The binder, a nanobody, covers a patch of a YjbQ family protein made mostly of loops, with a helix and some strand alongside. The surface mixes acidic and basic side chains with exposed backbone and a tryptophan.

Target: MSRVGYGRSRRRRRSGSGYNTRVQETLRVRTRKKYEVLDLTREVAAVVGRARVGEGLCTVFVRHATAAIVINENADAGVRADIVAALDKLFPEGVWEHDRVDDNGAAHLKAAFLGPSESVPVRDGRLALGTWQGIALVECDGPREREVLVDVRA

Starting nanobody: QVQLQESGGGLVQAGGSLRLSCAASGRTLDTYVMGWFRQAPGKEREFVAAIKWRNGSTRYVDSVKGRFTISRDNSKNTVYLEMNSLKPEDTAVYYCGARDRSLGYPLYPEFYDYWGQGTQVTVSS

In silico complex, binder last:
Amino acid sequence: MSRVGYGRSRRRRRSGSGYNTRVQETLRVRTRKKYEVLDLTREVAAVVGRARVGEGLCTVFVRHATAAIVINENADAGVRADIVAALDKLFPEGVWEHDRVDDNGAAHLKAAFLGPSESVPVRDGRLALGTWQGIALVECDGPREREVLVDVRA
Amino acid sequence: QVQLQESGGGLVQAGGSLRLSCAASGRTLDTYVMGWFRQAPGKEREFVAAIKWRNGSTRYVDSVKGRFTISRDNSKNTVYLEMNSLKPEDTAVYYCGARDRSLGYPLYPEFYDYWGQGTQVTVSS
Repeated sequence: MSRVGYGRSRRRRRSGSGYNTRVQETLRVRTRKKYEVLDLTREVAAVVGRARVGEGLCTVFVRHATAAIVINENADAGVRADIVAALDKLFPEGVWEHDRVDDNGAAHLKAAFLGPSESVPVRDGRLALGTWQGIALVECDGPREREVLVDVRA
Repeated sequence: QVQLQESGGGLVQAGGSLRLSCAASGRTLDTYVMGWFRQAPGKEREFVAAIKWRNGSTRYVDSVKGRFTISRDNSKNTVYLEMNSLKPEDTAVYYCGARDRSLGYPLYPEFYDYWGQGTQVTVSS
């Protein structure tokens, strides 16, 4: 389903100044429905594991205007369904100015209100998520291939 | 460091009940999440249920909700899976897993650090 792309970089501390070691990877995610919530926790955890950062920050960023990143109990089918249903109630199709451009004004609003990124602390080399939390891509205008950048900094 | 031993599997008729046990030794489980997984022949190991040791909160895969109950006994350092209303599709090897906190929802086998050897459950029609 998901696929790790290429985009890794690492920076190290310089004499007299500092910046942290960083690893970046791109996940290429194919969505299959107009709206869906896809759990990416496994894929993001794998990037964090390969980064070998003991303490730090992991940022997950979808590089698209009509998709979003959320942290919730997205392993639960009910939560996934409720997210989609709530967004449909808040942002009905066909009544927005951007519809004159691409006929997807609702998709832009859904994504904007959720936001394109989330950050999670890294502790002891692992995502510091709560027991029932997961990291999800919310597709608001699929089906499409989406680029999700995973940035891990010490 | 944590050793896990499953027991309680066997052959049972559809509609019947079984109780699986997973005895843990080697460390306290206070920061652990304990999980039951199952694997049918030719299939991947799939999540069944999990319990957070500290507060006893639980989660289940949809196909077992209302039929299976995960629980723990602090004094025996043991996790249980009470399986009721068993169906032939519940037939599998059942594995107990343990992971120390963090890493999110505990449905993926690679999030677990320790495993038992498994116990076979066979449900006949």

Residues are numbered sequentially along each chain, not by an antibody scheme. All structures and binding effects here are computed, not measured.

At the start, the binder's CDR3 loop supplies most contacts, including salt bridges from Glu110 to target Arg42 and from Asp113 to target Arg126. In CDR2, Arg59 pairs with target Glu73, and framework Lys65 pairs with target Asp76.

## Trial 1

L103V and P106T alter CDR3, where Leu103 rests against the target's Arg126 and Pro106 against its Trp132. Were the binder to take on both, the predicted result would be a large loss of binding. No reliable pose emerges. Proline both restrains a loop and stacks well on tryptophan, so its loss may matter, though the effects cannot be separated.

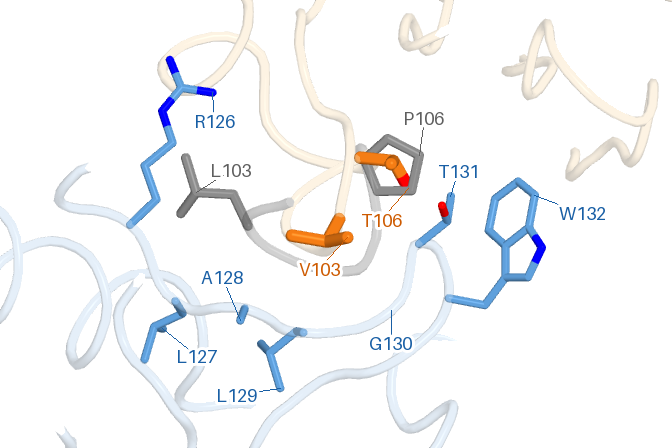
L103V and P106T overlaid on the earlier pose near target Arg126 to Trp132, with old side chains gray, new ones orange and target residues blue. Only one of the repeated predictions is pictured each time, with dashes for its possible hydrogen bonds; the text goes by what most predictions agree on, which may be fewer bonds.

## Trial 2

Consider R59K, S102A and Y108F. Arg59 lies against target Trp132 as well as Glu73, Ser102 grazes target Leu129, and Tyr108 meets target Arg42 while hydrogen-bonding to Asp39. Relative to the starting design, predicted affinity is lowered.

Lys59 keeps arginine's contacts, and Ala102 gains a backbone hydrogen bond with target Thr131. Phe108 stays against Arg42 but has no hydroxyl for Asp39, which bonds to binder Tyr105 instead. These contacts do not readily explain the decline.

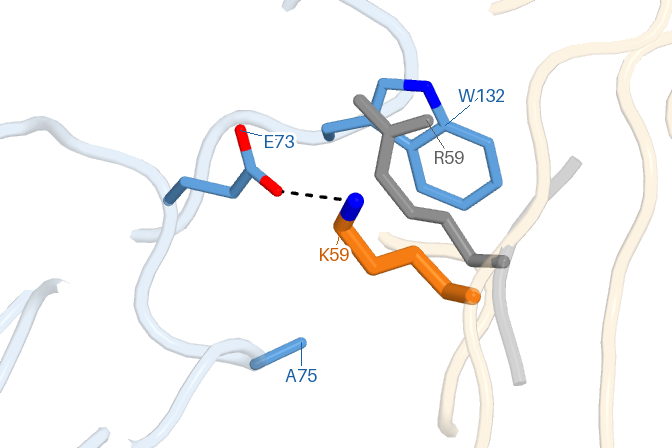
R59K beside target Glu73, Ala75 and Trp132.

## Trial 3

R59K and Y108F now come with V33T in CDR1, where Val33 brushes target Thr131. Carrying these, the binder is predicted to interact far more weakly than the starting design. Its placement becomes uncertain. The other two substitutions allowed a pose in trial 2, which casts suspicion on the polar threonine without isolating it.

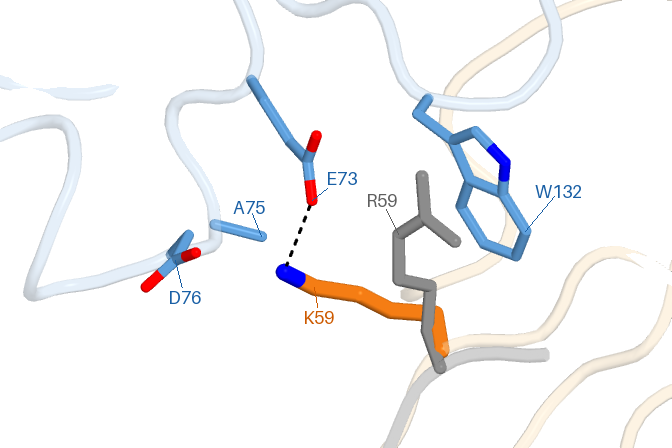
R59K with target Glu73, Ala75, Asp76 and Trp132.

## Trial 4

Here R59K and Y108F join L103V, which shortens the side chain facing target Arg126. Were the binder to adopt this set, a loss of binding would be expected. Val103 still reaches Arg126, Lys59 keeps its salt bridge, and Phe108 again cedes target Asp39 to Tyr105. Since valine permits a pose here, P106T looks the likelier disruption in trial 1.

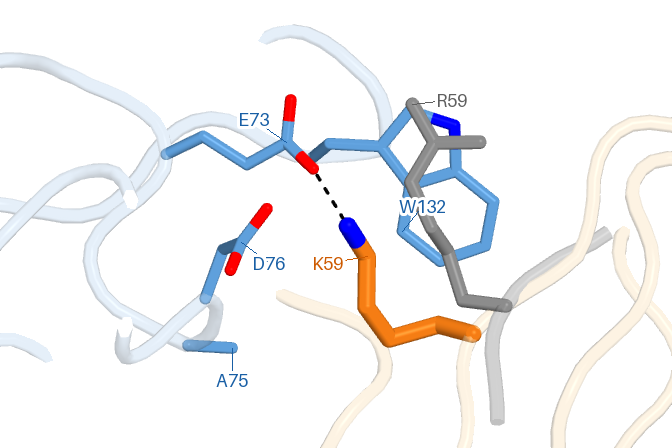
R59K near target Glu73, Ala75, Asp76 and Trp132.

## Trial 5

Consider L103D, Y105F and Y108W. Leu103 touches target Arg126, Tyr105 lies against target Ala75 and Trp132, and Tyr108 spans target Asp39 and Arg42. Computed affinity falls far below that of the starting design, with no dependable pose. Aspartate might seem a natural partner for arginine, but it gives up leucine's nonpolar surface, and both tyrosine hydroxyls vanish with it.

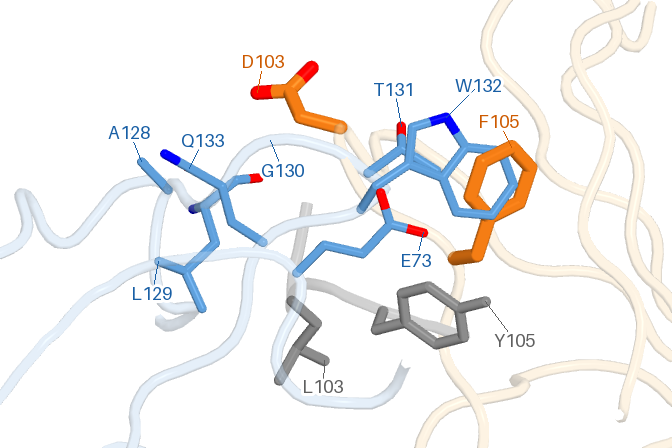
Y105F and L103D overlaid on the earlier pose, with target Glu73 and Ala128 to Gln133.

## Trial 6

The substitutions are T58R, G104E and Y108N. Thr58 skims target Trp132, Gly104 sits lightly along the target loop around Gly130, and Tyr108 contacts Asp39 and Arg42. Carrying them, the binder forms a much weaker predicted interaction than the starting design. It cannot be placed with confidence. Glutamate may crowd the spot glycine occupied, while asparagine removes the ring beside Arg42.

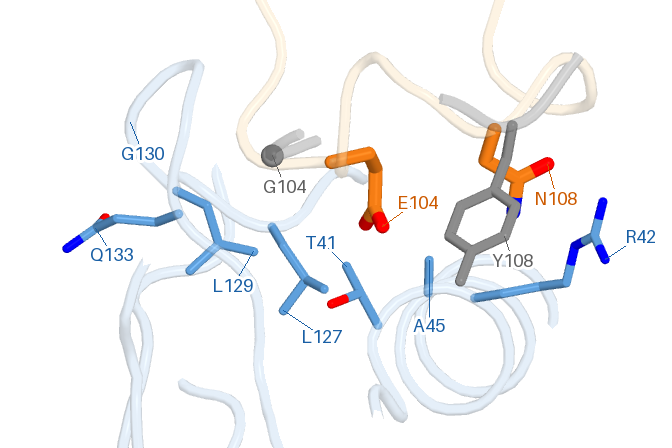
G104E and Y108N overlaid on the earlier pose, near target Arg42, Leu129 and Gly130.

## Trial 7

L103V and G104T change the neighbors that face the target's Arg126 and its loop around Gly130. Were the binder to take on both, the modelled result would be weaker binding, so the starting design remains the best so far.

Val103 shifts to target Ala128, and Thr104 makes only glancing contact. Binder Arg99 now meets Arg126, and Tyr105 bonds to target Asp39. Adjacent beta-branched residues may restrict the shape CDR3 can take.

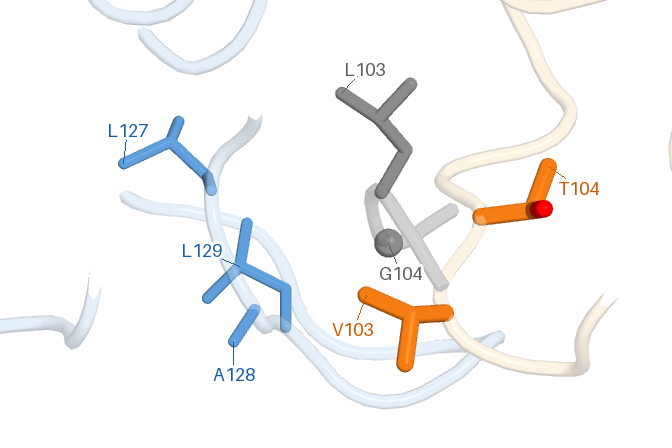
L103V and G104T near target Leu127, Ala128 and Leu129, with the old binder overlaid on the new pose.

## Trial 8

Consider R101Y, S102N and L103F. Arg101 has no lasting target contact, Ser102 grazes target Leu129, and Leu103 leans on target Arg126. Predicted affinity is raised, and this becomes the best design so far, with all three carried forward.

Tyr101 and Asn102 add little direct contact, Phe103 lies against Arg126, and binder Lys52 now presses on target Thr131. An aromatic face suits arginine's flat, charged group, and removing Arg101 may ease repulsion near this basic patch. No single substitution can claim the gain.

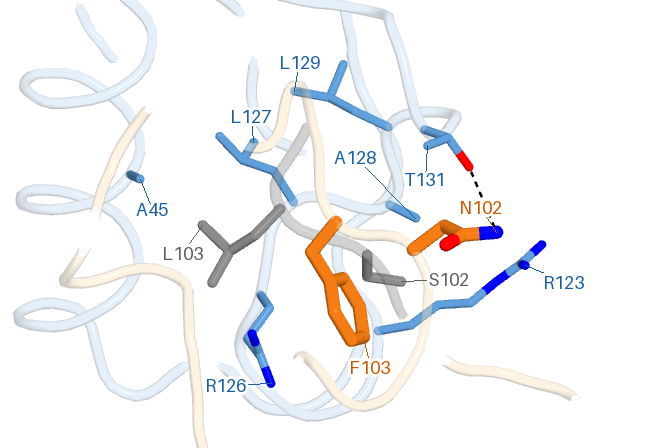
L103F and S102N with target Arg123, Arg126, Leu129 and Thr131.

## Trial 9

Next come G104N and Y105G. In the current design, Gly104 hydrogen-bonds backbone to backbone with target Leu129. Tyr105 does likewise with target Thr131 and Gln133, while its ring touches Glu73, Ala75 and Trp132. Carrying the pair, the binder is expected to hold more weakly than the best design so far.

Asn104 bonds to the backbone of target Leu127 instead, and Gly105 retains only faint contact. Binder Ala50 reaches Trp132 and Arg99 bonds to Thr131's backbone, but these apparently do not make up for the lost ring and altered pairing.

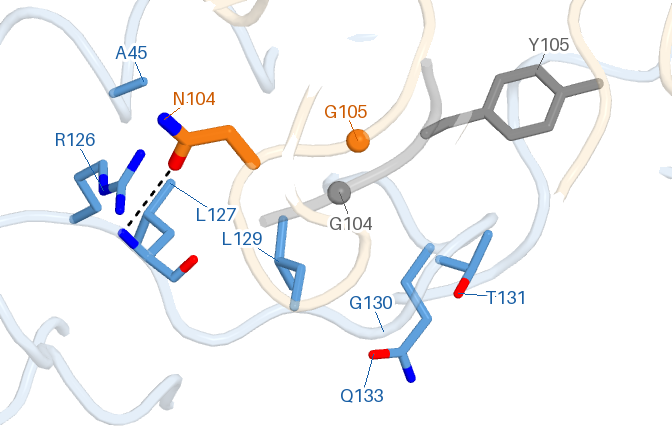
Y105G and G104N beside target Leu127, Leu129, Thr131 and Gln133.

## Trial 10

V33L, F103Y and Y108N replace the valine near target Thr131, the phenylalanine on Arg126 and the tyrosine across Asp39 and Arg42. Were the binder to accept them, the predicted loss against the trial 8 design would be large. No trustworthy pose results. Y108N also appeared in trial 6, suggesting that a short polar group serves poorly there.

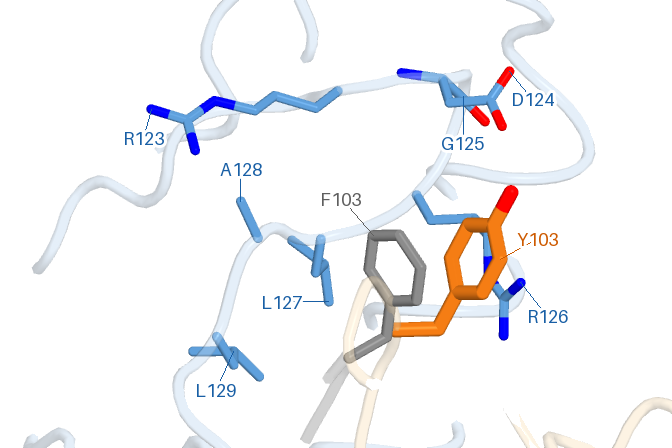
F103Y overlaid on the earlier pose, with target Arg123 to Leu129.

## Trial 11

Consider K52T, D100Y and Y108G. Lys52 hydrogen-bonds to target Thr131, Asp100 just reaches target Arg126, and Tyr108 covers Asp39 and Arg42. Relative to the best design so far, modelled affinity is sharply lowered.

Thr52 merely brushes Thr131 and Trp132, and neither Tyr100 nor Gly108 holds a contact. Binder Tyr105 also leaves Trp132, and Phe111 leaves target Thr41. Shortening the side chains at 52 and 108 probably loosens separate parts of the interface at once.

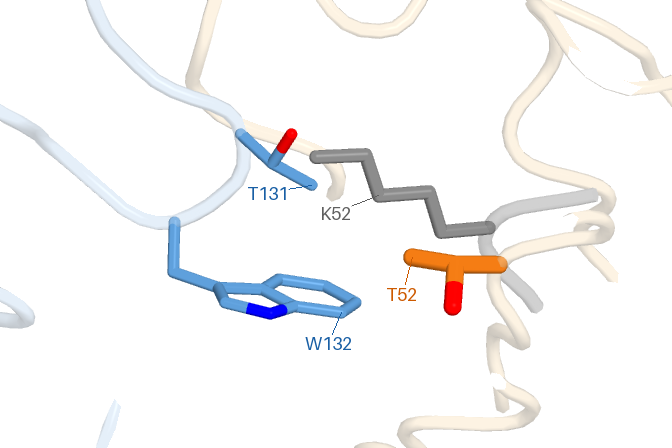
K52T beside target Thr131 and Trp132.

## Trial 12

N102S, G104D and Y108R alter the asparagine near target Leu129, the glycine bonded to its backbone, and the tyrosine beside target Arg42. Carrying them, the binder is predicted to bind far more weakly than the trial 8 design. It finds no convincing placement. Aspartate may disturb the backbone pairing, and arginine would bring like charge toward Arg42.

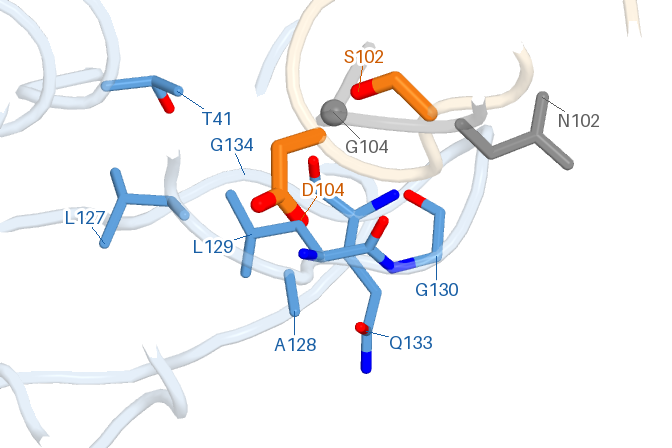
G104D and N102S overlaid on the earlier pose, near target Leu127 to Gly130 and Gln133.

## Trial 13

R59K and L107Y change the arginine touching target Glu73 and Trp132 and the leucine touching target Ala75. Were the binder to take on both, the predicted result would be a large improvement. Both are kept in the new best design so far.

Lys59 preserves the salt bridge and the tryptophan contact, while Tyr107 spans Ala75 and Trp132. Binder Ala50 and Ser57 also engage Trp132. Tyr105 leaves Ala75 and Trp132 and takes over the hydrogen bond to target Asp39 from Tyr108. Closer enclosure of the tryptophan plausibly explains the gain, although L107Y is never tested alone.

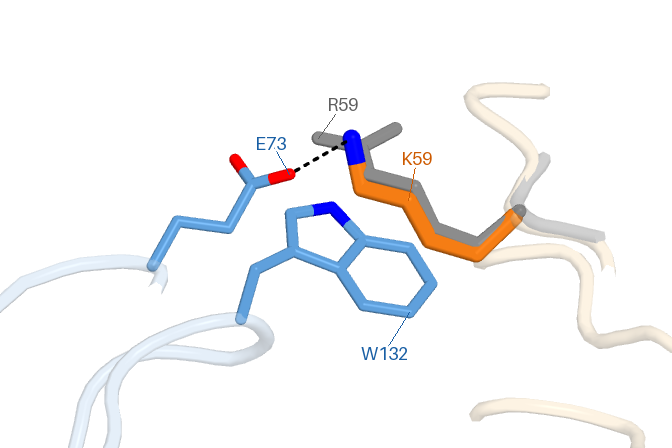
R59K with target Glu73 and Trp132.

## Trial 14

Consider S57D, F103Y and G104Q. Ser57 hydrogen-bonds to target Trp132, Phe103 now lies against target Arg123 and Arg126, and Gly104 pairs with Leu129. Against the trial 13 design, computed affinity is greatly lowered.

Asp57 touches Trp132 without the hydrogen bond, Tyr103 adds target Asp124, and Gln104 loses the backbone pairing. Binder Lys52 and Tyr105 lose their hydrogen bonds to target Thr131, though Tyr105 picks up Ala75 and Gln133. The larger residue at 104 may push the two loops apart.

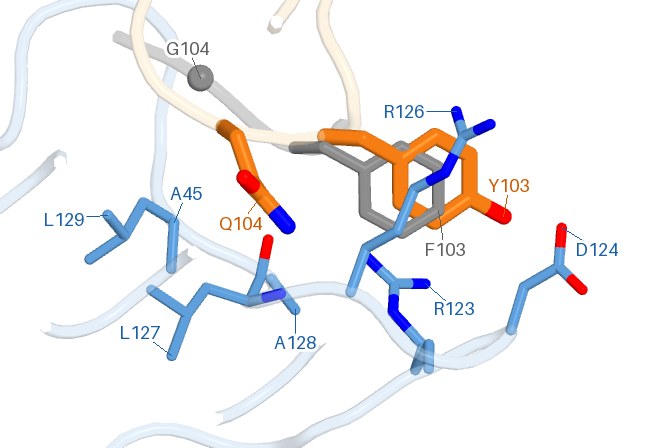
F103Y and G104Q near target Arg123, Asp124, Arg126 and Leu129.

## Trial 15

The substitutions are K59R, Y101K and Y105R. Lys59 pairs with target Glu73, and Tyr101 now rests on target Thr131. Tyr105 bonds to Asp39 and Thr131's backbone while fitting against target Thr41 and Gly134. Carrying these, the binder forms a far weaker predicted interaction than the best design so far. The pose is unresolved. Arginine could in principle pair with Asp39, but flexible cations probably replace the two fitted rings poorly.

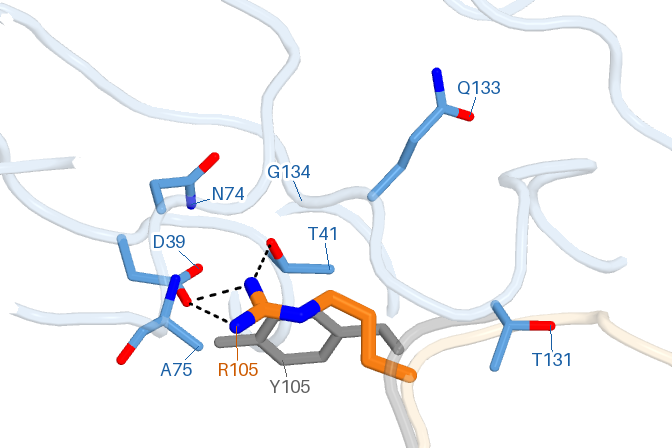
Y105R overlaid on the earlier pose, with target Asp39, Thr41, Thr131 and Gly134.

## Trial 16

S57T, F103M and Y108V affect the serine bonded to target Trp132, the ring against Arg123 and Arg126, and the ring against Arg42. Were the binder to adopt them, a large loss against the trial 13 design would be expected. No credible pose is found. Methionine and valine are nonpolar but lack flat aromatic faces, which these target arginines may favor.

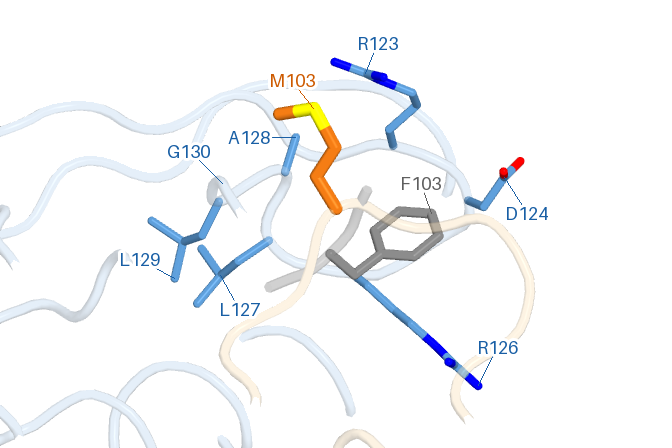
F103M overlaid on the earlier pose, near target Arg123, Asp124 and Arg126.

## What the target asks of a binder

The best design overall comes from trial 13 and carries R59K, R101Y, S102N, L103F and L107Y. It has a confidently modelled interface and is predicted to bind far better than the start.

Final nanobody: QVQLQESGGGLVQAGGSLRLSCAASGRTLDTYVMGWFRQAPGKEREFVAAIKWRNGSTKYVDSVKGRFTISRDNSKNTVYLEMNSLKPEDTAVYYCGARDYNFGYPYYPEFYDYWGQGTQVTVSS

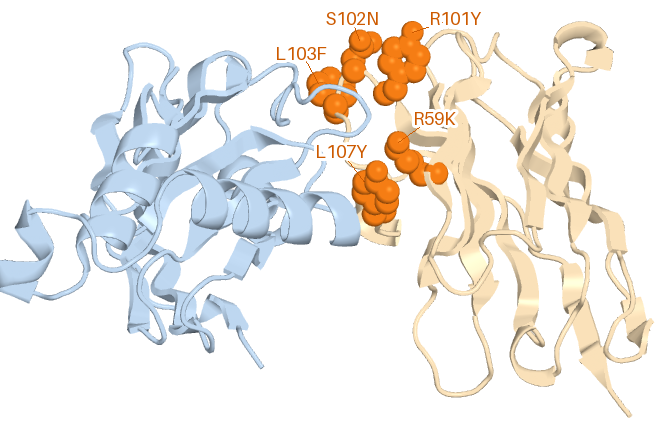
The final complex, with the target pale blue, the binder pale orange and side chains that differ from the start as orange spheres.

The predictions favor surrounding target Trp132 with binder Ala50, Lys59, Pro106 and Tyr107, with Ser57 supplying a hydrogen bond. They also favor aromatic rings against the target's arginines: Phe103 at Arg123 and Arg126, and Tyr108 and Phe111 at Arg42. Salt bridges link binder Lys59 to Glu73, Glu110 to Arg42 and Asp113 to Arg126.

Along the target's loop, the models prefer glycine at 104 for backbone pairing with Leu129, Lys52 and Tyr101 against Thr131, and a tyrosine at 105 that bonds to both Thr131 and Asp39.

They argue against adding a side chain at 104, removing the ring at 105 or replacing Tyr108, since every variant doing so is predicted to bind more weakly. Because the substitutions always come in groups, each of these preferences remains an inference.